# Antibody mutations at the interface with a DUF1653 domain-containing protein

The target was a bacterial DUF1653 domain-containing protein.

Target sequence: MKVKKGIYKHFKGHTYKVIGIGRHSESLEEFVVYINTEDENDIWLRPEKMFLENVTKDGETFPRFQFIKED

Starting antibody Fv, numbered sequentially along each chain: VH: EVKLVESGPELKKPGETVKISCKASGFFSTSSYMNWVKQAPGKGLKWMGWINVKTGEPTYADDFKGRFAFSLETSASTAYLQINNLKNEDTATYFCARDEGGDDPLKYWGQGTTLTVSS VL: DIVMTQAPATLSVTPGDRVSLSCRASQSVSSYLYWYQQKSHESPRLLLKYASTLISGIPSRFSGSGSGSDFTLTINSVEPEDVGMYYCQNDYGVTLTFGGGTKLEIK

Predicted structure:
Amino acid sequence: MKVKKGIYKHFKGHTYKVIGIGRHSESLEEFVVYINTEDENDIWLRPEKMFLENVTKDGETFPRFQFIKED
Amino acid sequence: EVKLVESGPELKKPGETVKISCKASGFFSTSSYMNWVKQAPGKGLKWMGWINVKTGEPTYADDFKGRFAFSLETSASTAYLQINNLKNEDTATYFCARDEGGDDPLKYWGQGTTLTVSS
Amino acid sequence: DIVMTQAPATLSVTPGDRVSLSCRASQSVSSYLYWYQQKSHESPRLLLKYASTLISGIPSRFSGSGSGSDFTLTINSVEPEDVGMYYCQNDYGVTLTFGGGTKLEIK
Repeated sequence: MKVKKGIYKHFKGHTYKVIGIGRHSESLEEFVVYINTEDENDIWLRPEKMFLENVTKDGETFPRFQFIKED
Repeated sequence: EVKLVESGPELKKPGETVKISCKASGFFSTSSYMNWVKQAPGKGLKWMGWINVKTGEPTYADDFKGRFAFSLETSASTAYLQINNLKNEDTATYFCARDEGGDDPLKYWGQGTTLTVSS
Repeated sequence: DIVMTQAPATLSVTPGDRVSLSCRASQSVSSYLYWYQQKSHESPRLLLKYASTLISGIPSRFSGSGSGSDFTLTINSVEPEDVGMYYCQNDYGVTLTFGGGTKLEIK
């Protein structure tokens, strides 16, 4: 599993907490489950590949979601 | 029901200042951004930037650094676009648009504010 | 910035036709590709997210395909109310960029 549980900072500035990997009950597709650290009821799902994607600005490449620390 | 309502049409002269409002109602994630999009007459859509609705910190696209300012009035759930020293090329419809949070696309759009700048 | 190129510029069709609109990115945008419809004198309306996920409330005749740098919006059976501009947009980079649009019109 490439995605660690813990605190991530999104490149637009918001902080999210990855709480695990979820499976869609019918398709079995795996999603990174993450929440807004300021509202635990604000829950989001994203395919692992997309979560791990990079962003490019001014010739620099950096993670879309930057791992900060374990919870 | 989530809704974005922009201020009415503006007619201005070069050198003047305009301030366009976008009032949000309904539920929005605290992780969302208010975006501004320009559409010149007969032209496509051009992203101007966003403002973090929680912190009020703006980010501008390169072409919109300078005369353009984003701001918030959180007590009124309203975002503002101010354009200083208006130029003829500022003639356009300006949309506010908002994501649902979580790095999601622009689902909610205002109706657009038409700005005409002419001598 | 990532340049989004849409083709054709104008598409004239008969109601009931199956049509495809092309969107090409200057570099891979993975699946961070969105489609919007804009009717005359209206604001854009989000049709599809992540290349192929249909937005709630959008008719099922709309579908999307592709990943990386080549994407297609398909309208299975065009209806008269589908007349308007169609834009693709990416946010893979820090800057959000839109394509130039495809105008859909009825013959």

Everything said here about structures and binding came from computational prediction, not from measurement.

## CDR-H3 and the neighbouring loops

Round 1 tested heavy-chain G102W in CDR-H3, where the glycine backbone hydrogen-bonded to target Y16, Y34 and R46. The modelled interaction got weaker than in the parent, the best design so far. No reliable binding position emerged, possibly because a loop lying so close to the target had no room for tryptophan.

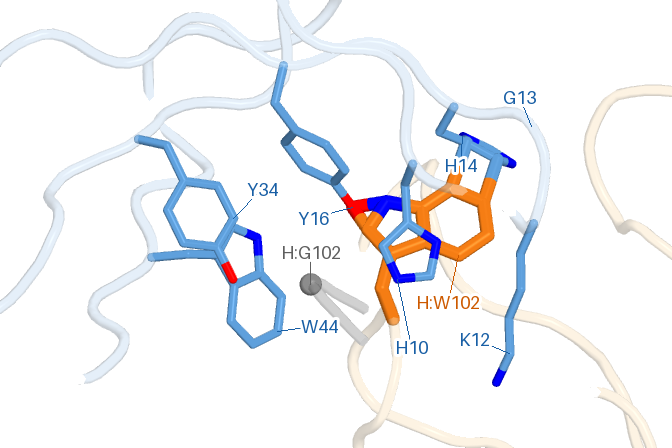
Heavy-chain G102W near target Y16, Y34 and W44, with the old side chain gray, the new one orange and target residues blue. In every panel, a dashed line is a polar contact in that particular model; some don't hold up in repeat predictions, and the text doesn't count them.

Round 2 combined heavy-chain S31G and G101Y with light-chain S30T and Y32D. Heavy-chain S31 had contacted target H14 and Y16, and G101 grazed target W44; light-chain S30 hydrogen-bonded to target E53, and Y32 to target R46, M50 and R64. This variant was expected to be a weaker binder. Its placement was uncertain, and no single mutation could be blamed.

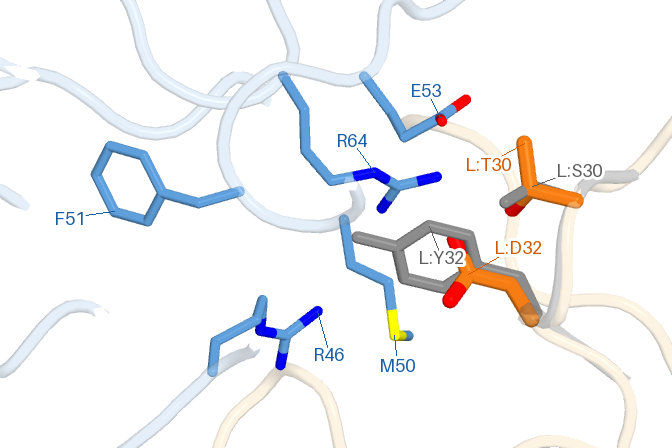
Light-chain Y32D and S30T, overlaid on the parent's pose beside target R46, M50, E53 and R64.

Round 3 introduced heavy-chain S29G and G102S with light-chain S30F and S31L. The original residues had contacted, respectively, target D42, the Y16/Y34/R46 cluster, E53 and M50. The modelled interaction became much weaker, with no dependable pose. Removing hydrogen-bonding serines and enlarging the close-fitting glycine were both plausible causes.

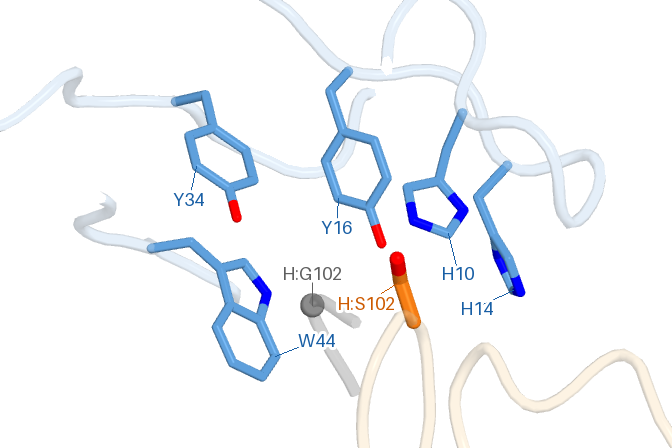
Heavy-chain G102S among target H10, Y16, Y34 and W44.

In round 4, heavy-chain D103E accompanied light-chain S31R, Y92W and G93I. D103 had hydrogen-bonded to target H10 and formed salt bridges with target R46 and R64. On the light chain, S31 lay against target M50, the Y92 backbone bonded to target R64, and G93 brushed target F11, V55 and R64. A weaker binder was predicted. All the replacements were larger, so crowding was conceivable, but the pose was too uncertain to show it.

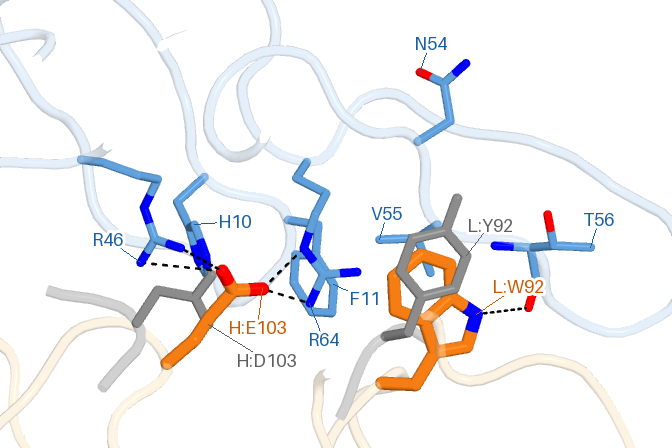
Heavy-chain D103E and light-chain Y92W with target H10, R46, V55 and R64.

## CDR-L1 and the loop facing target W44

Round 5 made light-chain Y32G alone, removing a CDR-L1 tyrosine that rested against target M50 and R64 and hydrogen-bonded to R46, R64 and the M50 backbone. The modelled interaction stayed about the same, and the parent was kept. Glycine only skimmed M50, and light-chain Y50 and Y92 lost hydrogen bonds, while heavy-chain D103 settled against target R64. Despite its many contacts, the tyrosine appeared dispensable.

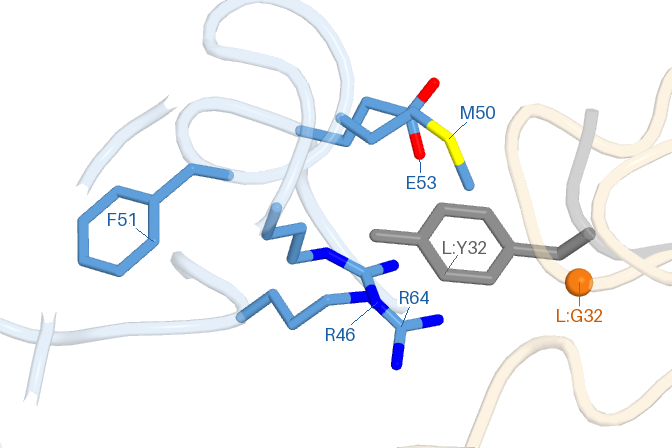
Light-chain Y32G facing target R46, M50 and R64.

Round 6 joined light-chain Y32G to light-chain S30W and heavy-chain T30S and G101F. Besides the tyrosine's contacts, this altered light-chain S30's hydrogen bond to target E53, heavy-chain T30's to target N36, and G101's slight contact with target W44. The result was expected to be a weaker binder and could not be placed reliably. Since Y32G alone had been neutral, suspicion fell on the other mutations or their combination.

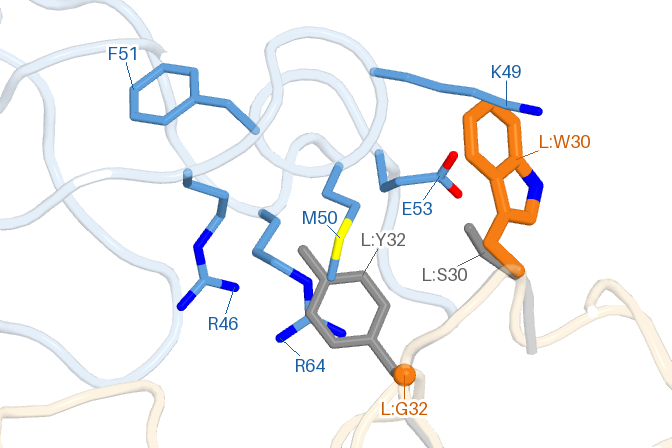
Light-chain Y32G and S30W, superimposed on the parent's pose near target R46, M50 and E53.

Heavy-chain D104S, in round 7, replaced a CDR-H3 aspartate that leaned against target W44. Predicted binding was essentially unchanged, so the parent stayed. Serine made no lasting target contact. Heavy-chain T30 and S31 gained contacts with target D39 and D42, while some with target Y16 and R46 disappeared. The aspartate's contact with W44 probably contributed little.

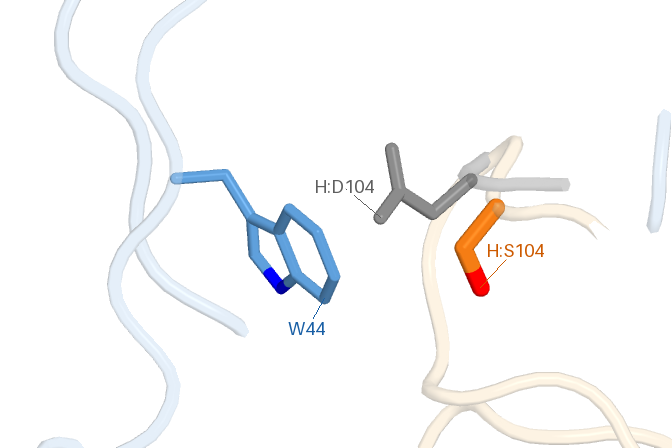
Heavy-chain D104S beside target W44.

Round 8 tested heavy-chain G101L, at the glycine that grazed target W44. The modelled interaction weakened, and no trustworthy pose was found. A branched, nonpolar side chain may have fitted poorly among target Y16, Y34, W44 and R46, which offer polar groups as well as aromatic surfaces.

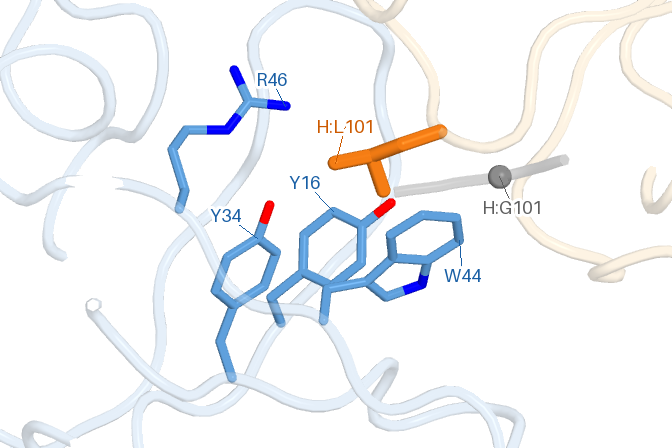
Heavy-chain G101L with target Y16, Y34, W44 and R46.

## CDR-H1 and the surface around target K12 and H14

Round 9 made heavy-chain Y33D in CDR-H1. The tyrosine had lain against target K12 and H14 and hydrogen-bonded to the K12 backbone. This variant was expected to be a much stronger binder and became the parent. D33 hydrogen-bonded to H14 and stayed in contact with it. New salt bridges joined heavy-chain D99 to target K12 and light-chain D91 to target R64, and heavy-chain D103 reached target F65, although light-chain Y92 lost its bond to R64. Exchanging the ring for a short acid probably gave K12 both room and a more negative environment.

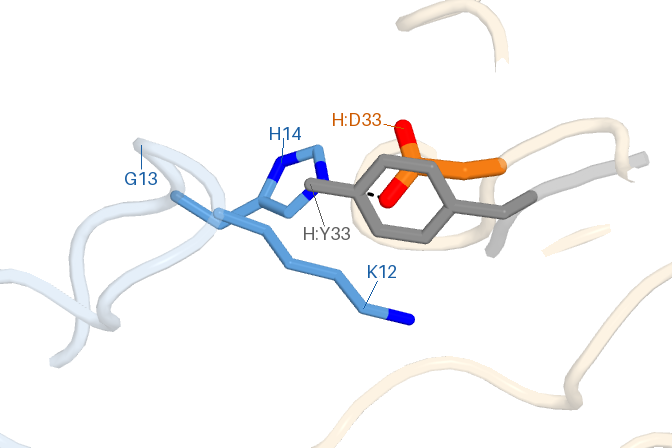
Heavy-chain Y33D next to target K12 and H14.

Round 10 added heavy-chain S29Q, G101E and D104S and light-chain Y50R to this parent. S29 had hydrogen-bonded to target D42, G101 and D104 bordered target W44, and Y50 contacted target R46 and M50. The modelled interaction got far weaker. E101 bonded to target Y34 and formed a salt bridge with R46, but Q29 and R50 lost their predecessors' hydrogen bonds, and heavy-chain S31 lost contacts with target H14 and Y16. These losses, and a new positive charge near R46, may have outweighed the gain.

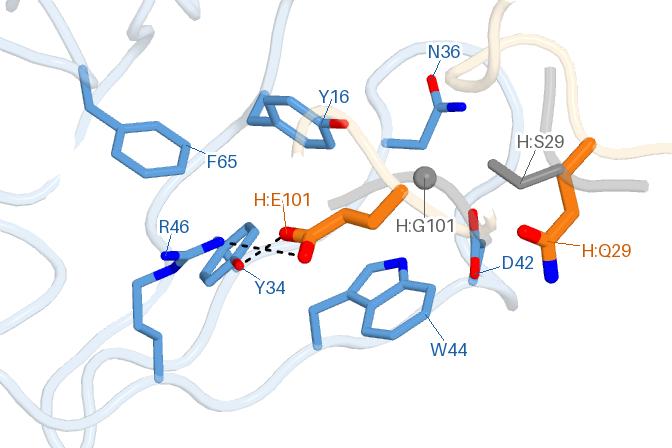
Heavy-chain G101E and S29Q with target Y34, D42, W44 and R46.

Round 11 combined heavy-chain F27Y, T30S, D103S and D104G. F27 had brushed target D39, T30 bonded to target N36, D103 engaged target H10, R46, R64 and F65, and D104 touched target W44. The variant was expected to bind more weakly. Y27 gained a hydrogen bond to D39, S30 kept the one to N36, and G104 lost contact. S103 still bonded to H10 but could not form salt bridges with the arginines, and heavy-chain D99 lost its pairing with target K12. The missing charge pairs were a likely, though unisolated, cause.

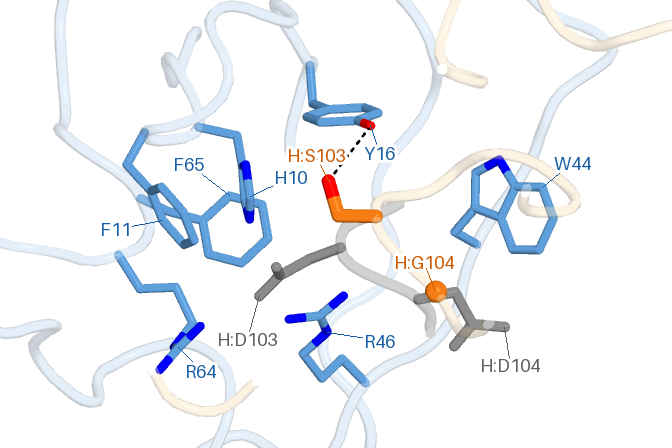
Heavy-chain D103S and D104G near target H10, W44, R46 and R64.

Round 12 brought together heavy-chain S31N and G101H and light-chain Y32W and L96F. S31 had contacted target H14 and Y16, G101 skimmed target Y16 and W44, Y32 engaged target R46, M50, E53 and R64, and L96 had no consistent contact. The modelled interaction got stronger, and all these mutations passed into the new parent.

N31 added hydrogen bonds to target H14 and the T15 backbone. H101 lay against target Y34 and W44, bonding to Y34 and, through its backbone, to Y16. W32 covered the tyrosine's former patch and bonded to E53, while F96 just reached target K12. Heavy-chain D33 gained a salt bridge with K12, and the G102 backbone exchanged its earlier partners for K12. Fuller packing with polar bonding probably helped, but no mutation could be credited individually.

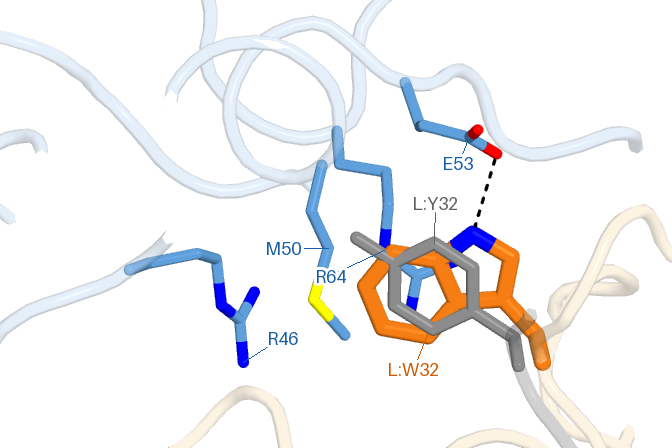
Light-chain Y32W against target R46, M50, E53 and R64.

## The centre of CDR-H3 and CDR-L3

Round 13 rewrote the heavy-chain loop with E100Q, H101E, G102D and D103E. E100 had touched target W44, H101 target Y16, Y34 and W44, G102 target K12, and D103 target H10, R46, R64 and F65. A much weaker binder was predicted. Q100 kept its contact, E101 paired with R46, and D102 hydrogen-bonded to target H10, H14 and Y16. However, E103 lost the R46 salt bridge, and heavy-chain N31 and D33 lost bonds to H14, with D33 also releasing K12. The consecutive acids may have competed with existing contacts.

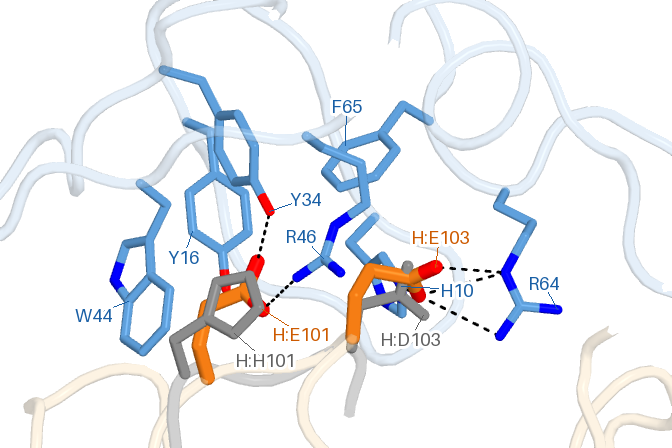
Heavy-chain D103E and H101E among target H10, Y34, W44, R46 and R64.

Round 14 tested heavy-chain H101Y alone, replacing the histidine that sat against target Y34 and W44 and bonded to Y34 and Y16. The modelled interaction was much weaker. Tyrosine kept the packing and the backbone bond to Y16, but hydrogen-bonded to target R46 instead of Y34. The longer side chain may have suited the site less well, although the contacts did not explain so large a drop.

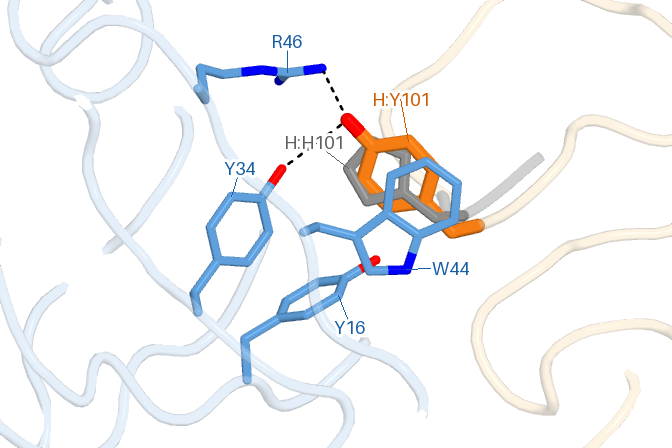
Heavy-chain H101Y beside target Y16, Y34, W44 and R46.

Round 15 combined heavy-chain N31Q and D99E with light-chain W32E and V94T. N31 had contacted target H14, T15 and Y16, D99 paired with target K12, W32 covered target R46, M50, E53 and R64, and V94 met target F11, T56 and K57. This design was expected to be a far weaker binder. E99 and T94 preserved their contacts, and Q31 reached target N36 but lost the side-chain bond to H14. E32 formed salt bridges with both arginines, yet gave up much of the packing and approached the like-charged E53. That repulsion, and lost backbone bonds from heavy-chain H101 and D103, may have contributed.

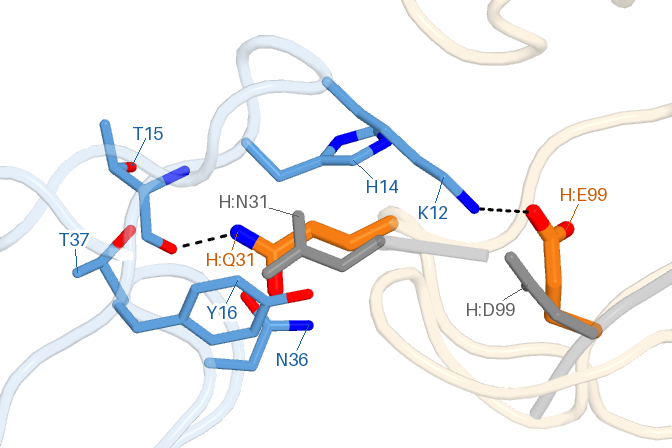
Heavy-chain N31Q and D99E near target K12, H14, T15 and N36.

Light-chain G93A, in round 16, changed a CDR-L3 glycine that lightly touched target V55 and T56. The modelled interaction remained much as before, and the parent was retained. Alanine made the same marginal contacts, suggesting that its methyl group was tolerated but added little.

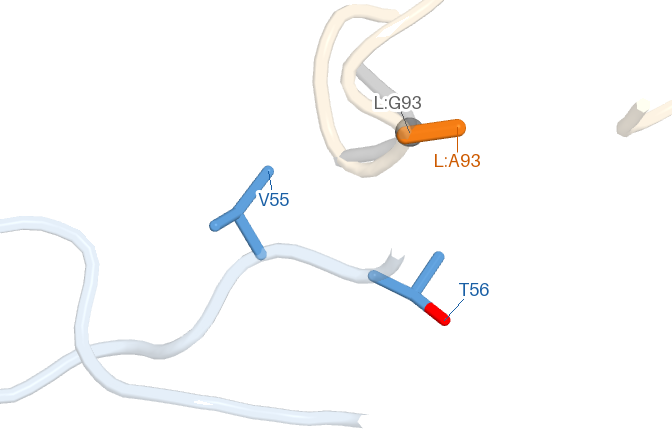
Light-chain G93A next to target V55 and T56.

Round 17 tested heavy-chain H101E alone, at the histidine contacting target Y16, Y34 and W44. Predicted binding became weaker. Glutamate hydrogen-bonded to both tyrosines and formed a salt bridge with target R46. Light-chain W32 lost its contact with R46, while light-chain F96 gained packing with target F11 and K12. The new salt bridge may not have repaid the cost of burying another acid near heavy-chain D103.

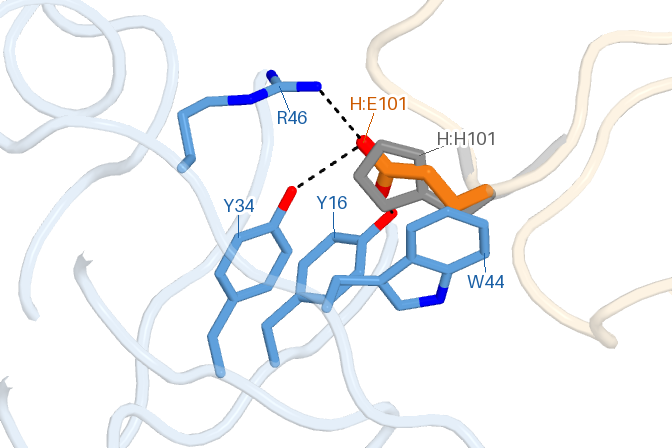
Heavy-chain H101E with target Y16, Y34, W44 and R46.

## What the target wants from a binder

The best design was that of round 12, carrying heavy-chain S31N, Y33D and G101H and light-chain Y32W and L96F. Its interface was confidently modelled, and it was expected to be a much stronger binder than the starting antibody.

Final sequence: VH: EVKLVESGPELKKPGETVKISCKASGFFSTNSDMNWVKQAPGKGLKWMGWINVKTGEPTYADDFKGRFAFSLETSASTAYLQINNLKNEDTATYFCARDEHGDDPLKYWGQGTTLTVSS VL: DIVMTQAPATLSVTPGDRVSLSCRASQSVSSWLYWYQQKSHESPRLLLKYASTLISGIPSRFSGSGSGSDFTLTINSVEPEDVGMYYCQNDYGVTFTFGGGTKLEIK

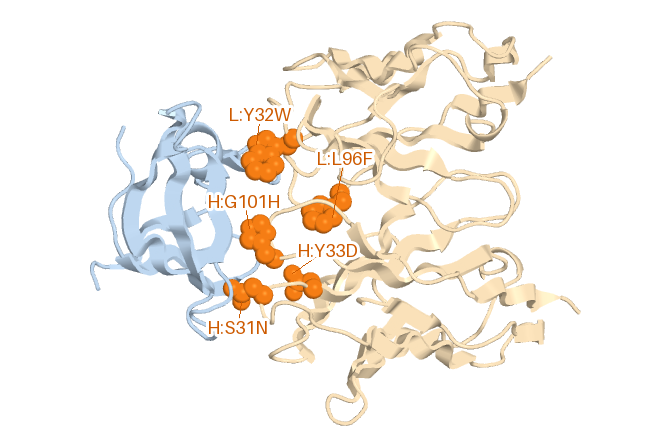
The final complex, with the target pale blue, the binder pale orange and side chains that differ from the start as orange spheres.

The predictions favored short acids facing the target's basic residues: heavy-chain D33 and D99 at target K12, heavy-chain D103 at target R46 and R64, and light-chain D91 at R64. Heavy-chain Y33D was the only mutation shown to help by itself. Against target Y34 and W44, the compact, polar ring of heavy-chain H101 was preferred to tyrosine or glutamate, and the adjacent position 102 was best left as glycine.

Around this core, the favored design used small polar residues at heavy-chain 29 to 31 to bond with target D42, N36 and H14. Light-chain W32 and Y50 provided aromatic surfaces near target M50, although position 32 had tolerated glycine in the starting design, and light-chain Y92 and V94 made backbone bonds to target T56. Serine at heavy-chain 104 and alanine at light-chain 93 made little difference.

The predictions argued against leucine at heavy-chain 101, bulk at 102 and further acids in the middle of CDR-H3. Less certainly, because these came only in combinations, they disfavored lengthening or neutralizing heavy-chain D103 and placing an acid at light-chain 32, beside target E53. A new salt bridge was not enough to improve predicted binding when the surrounding contacts suffered.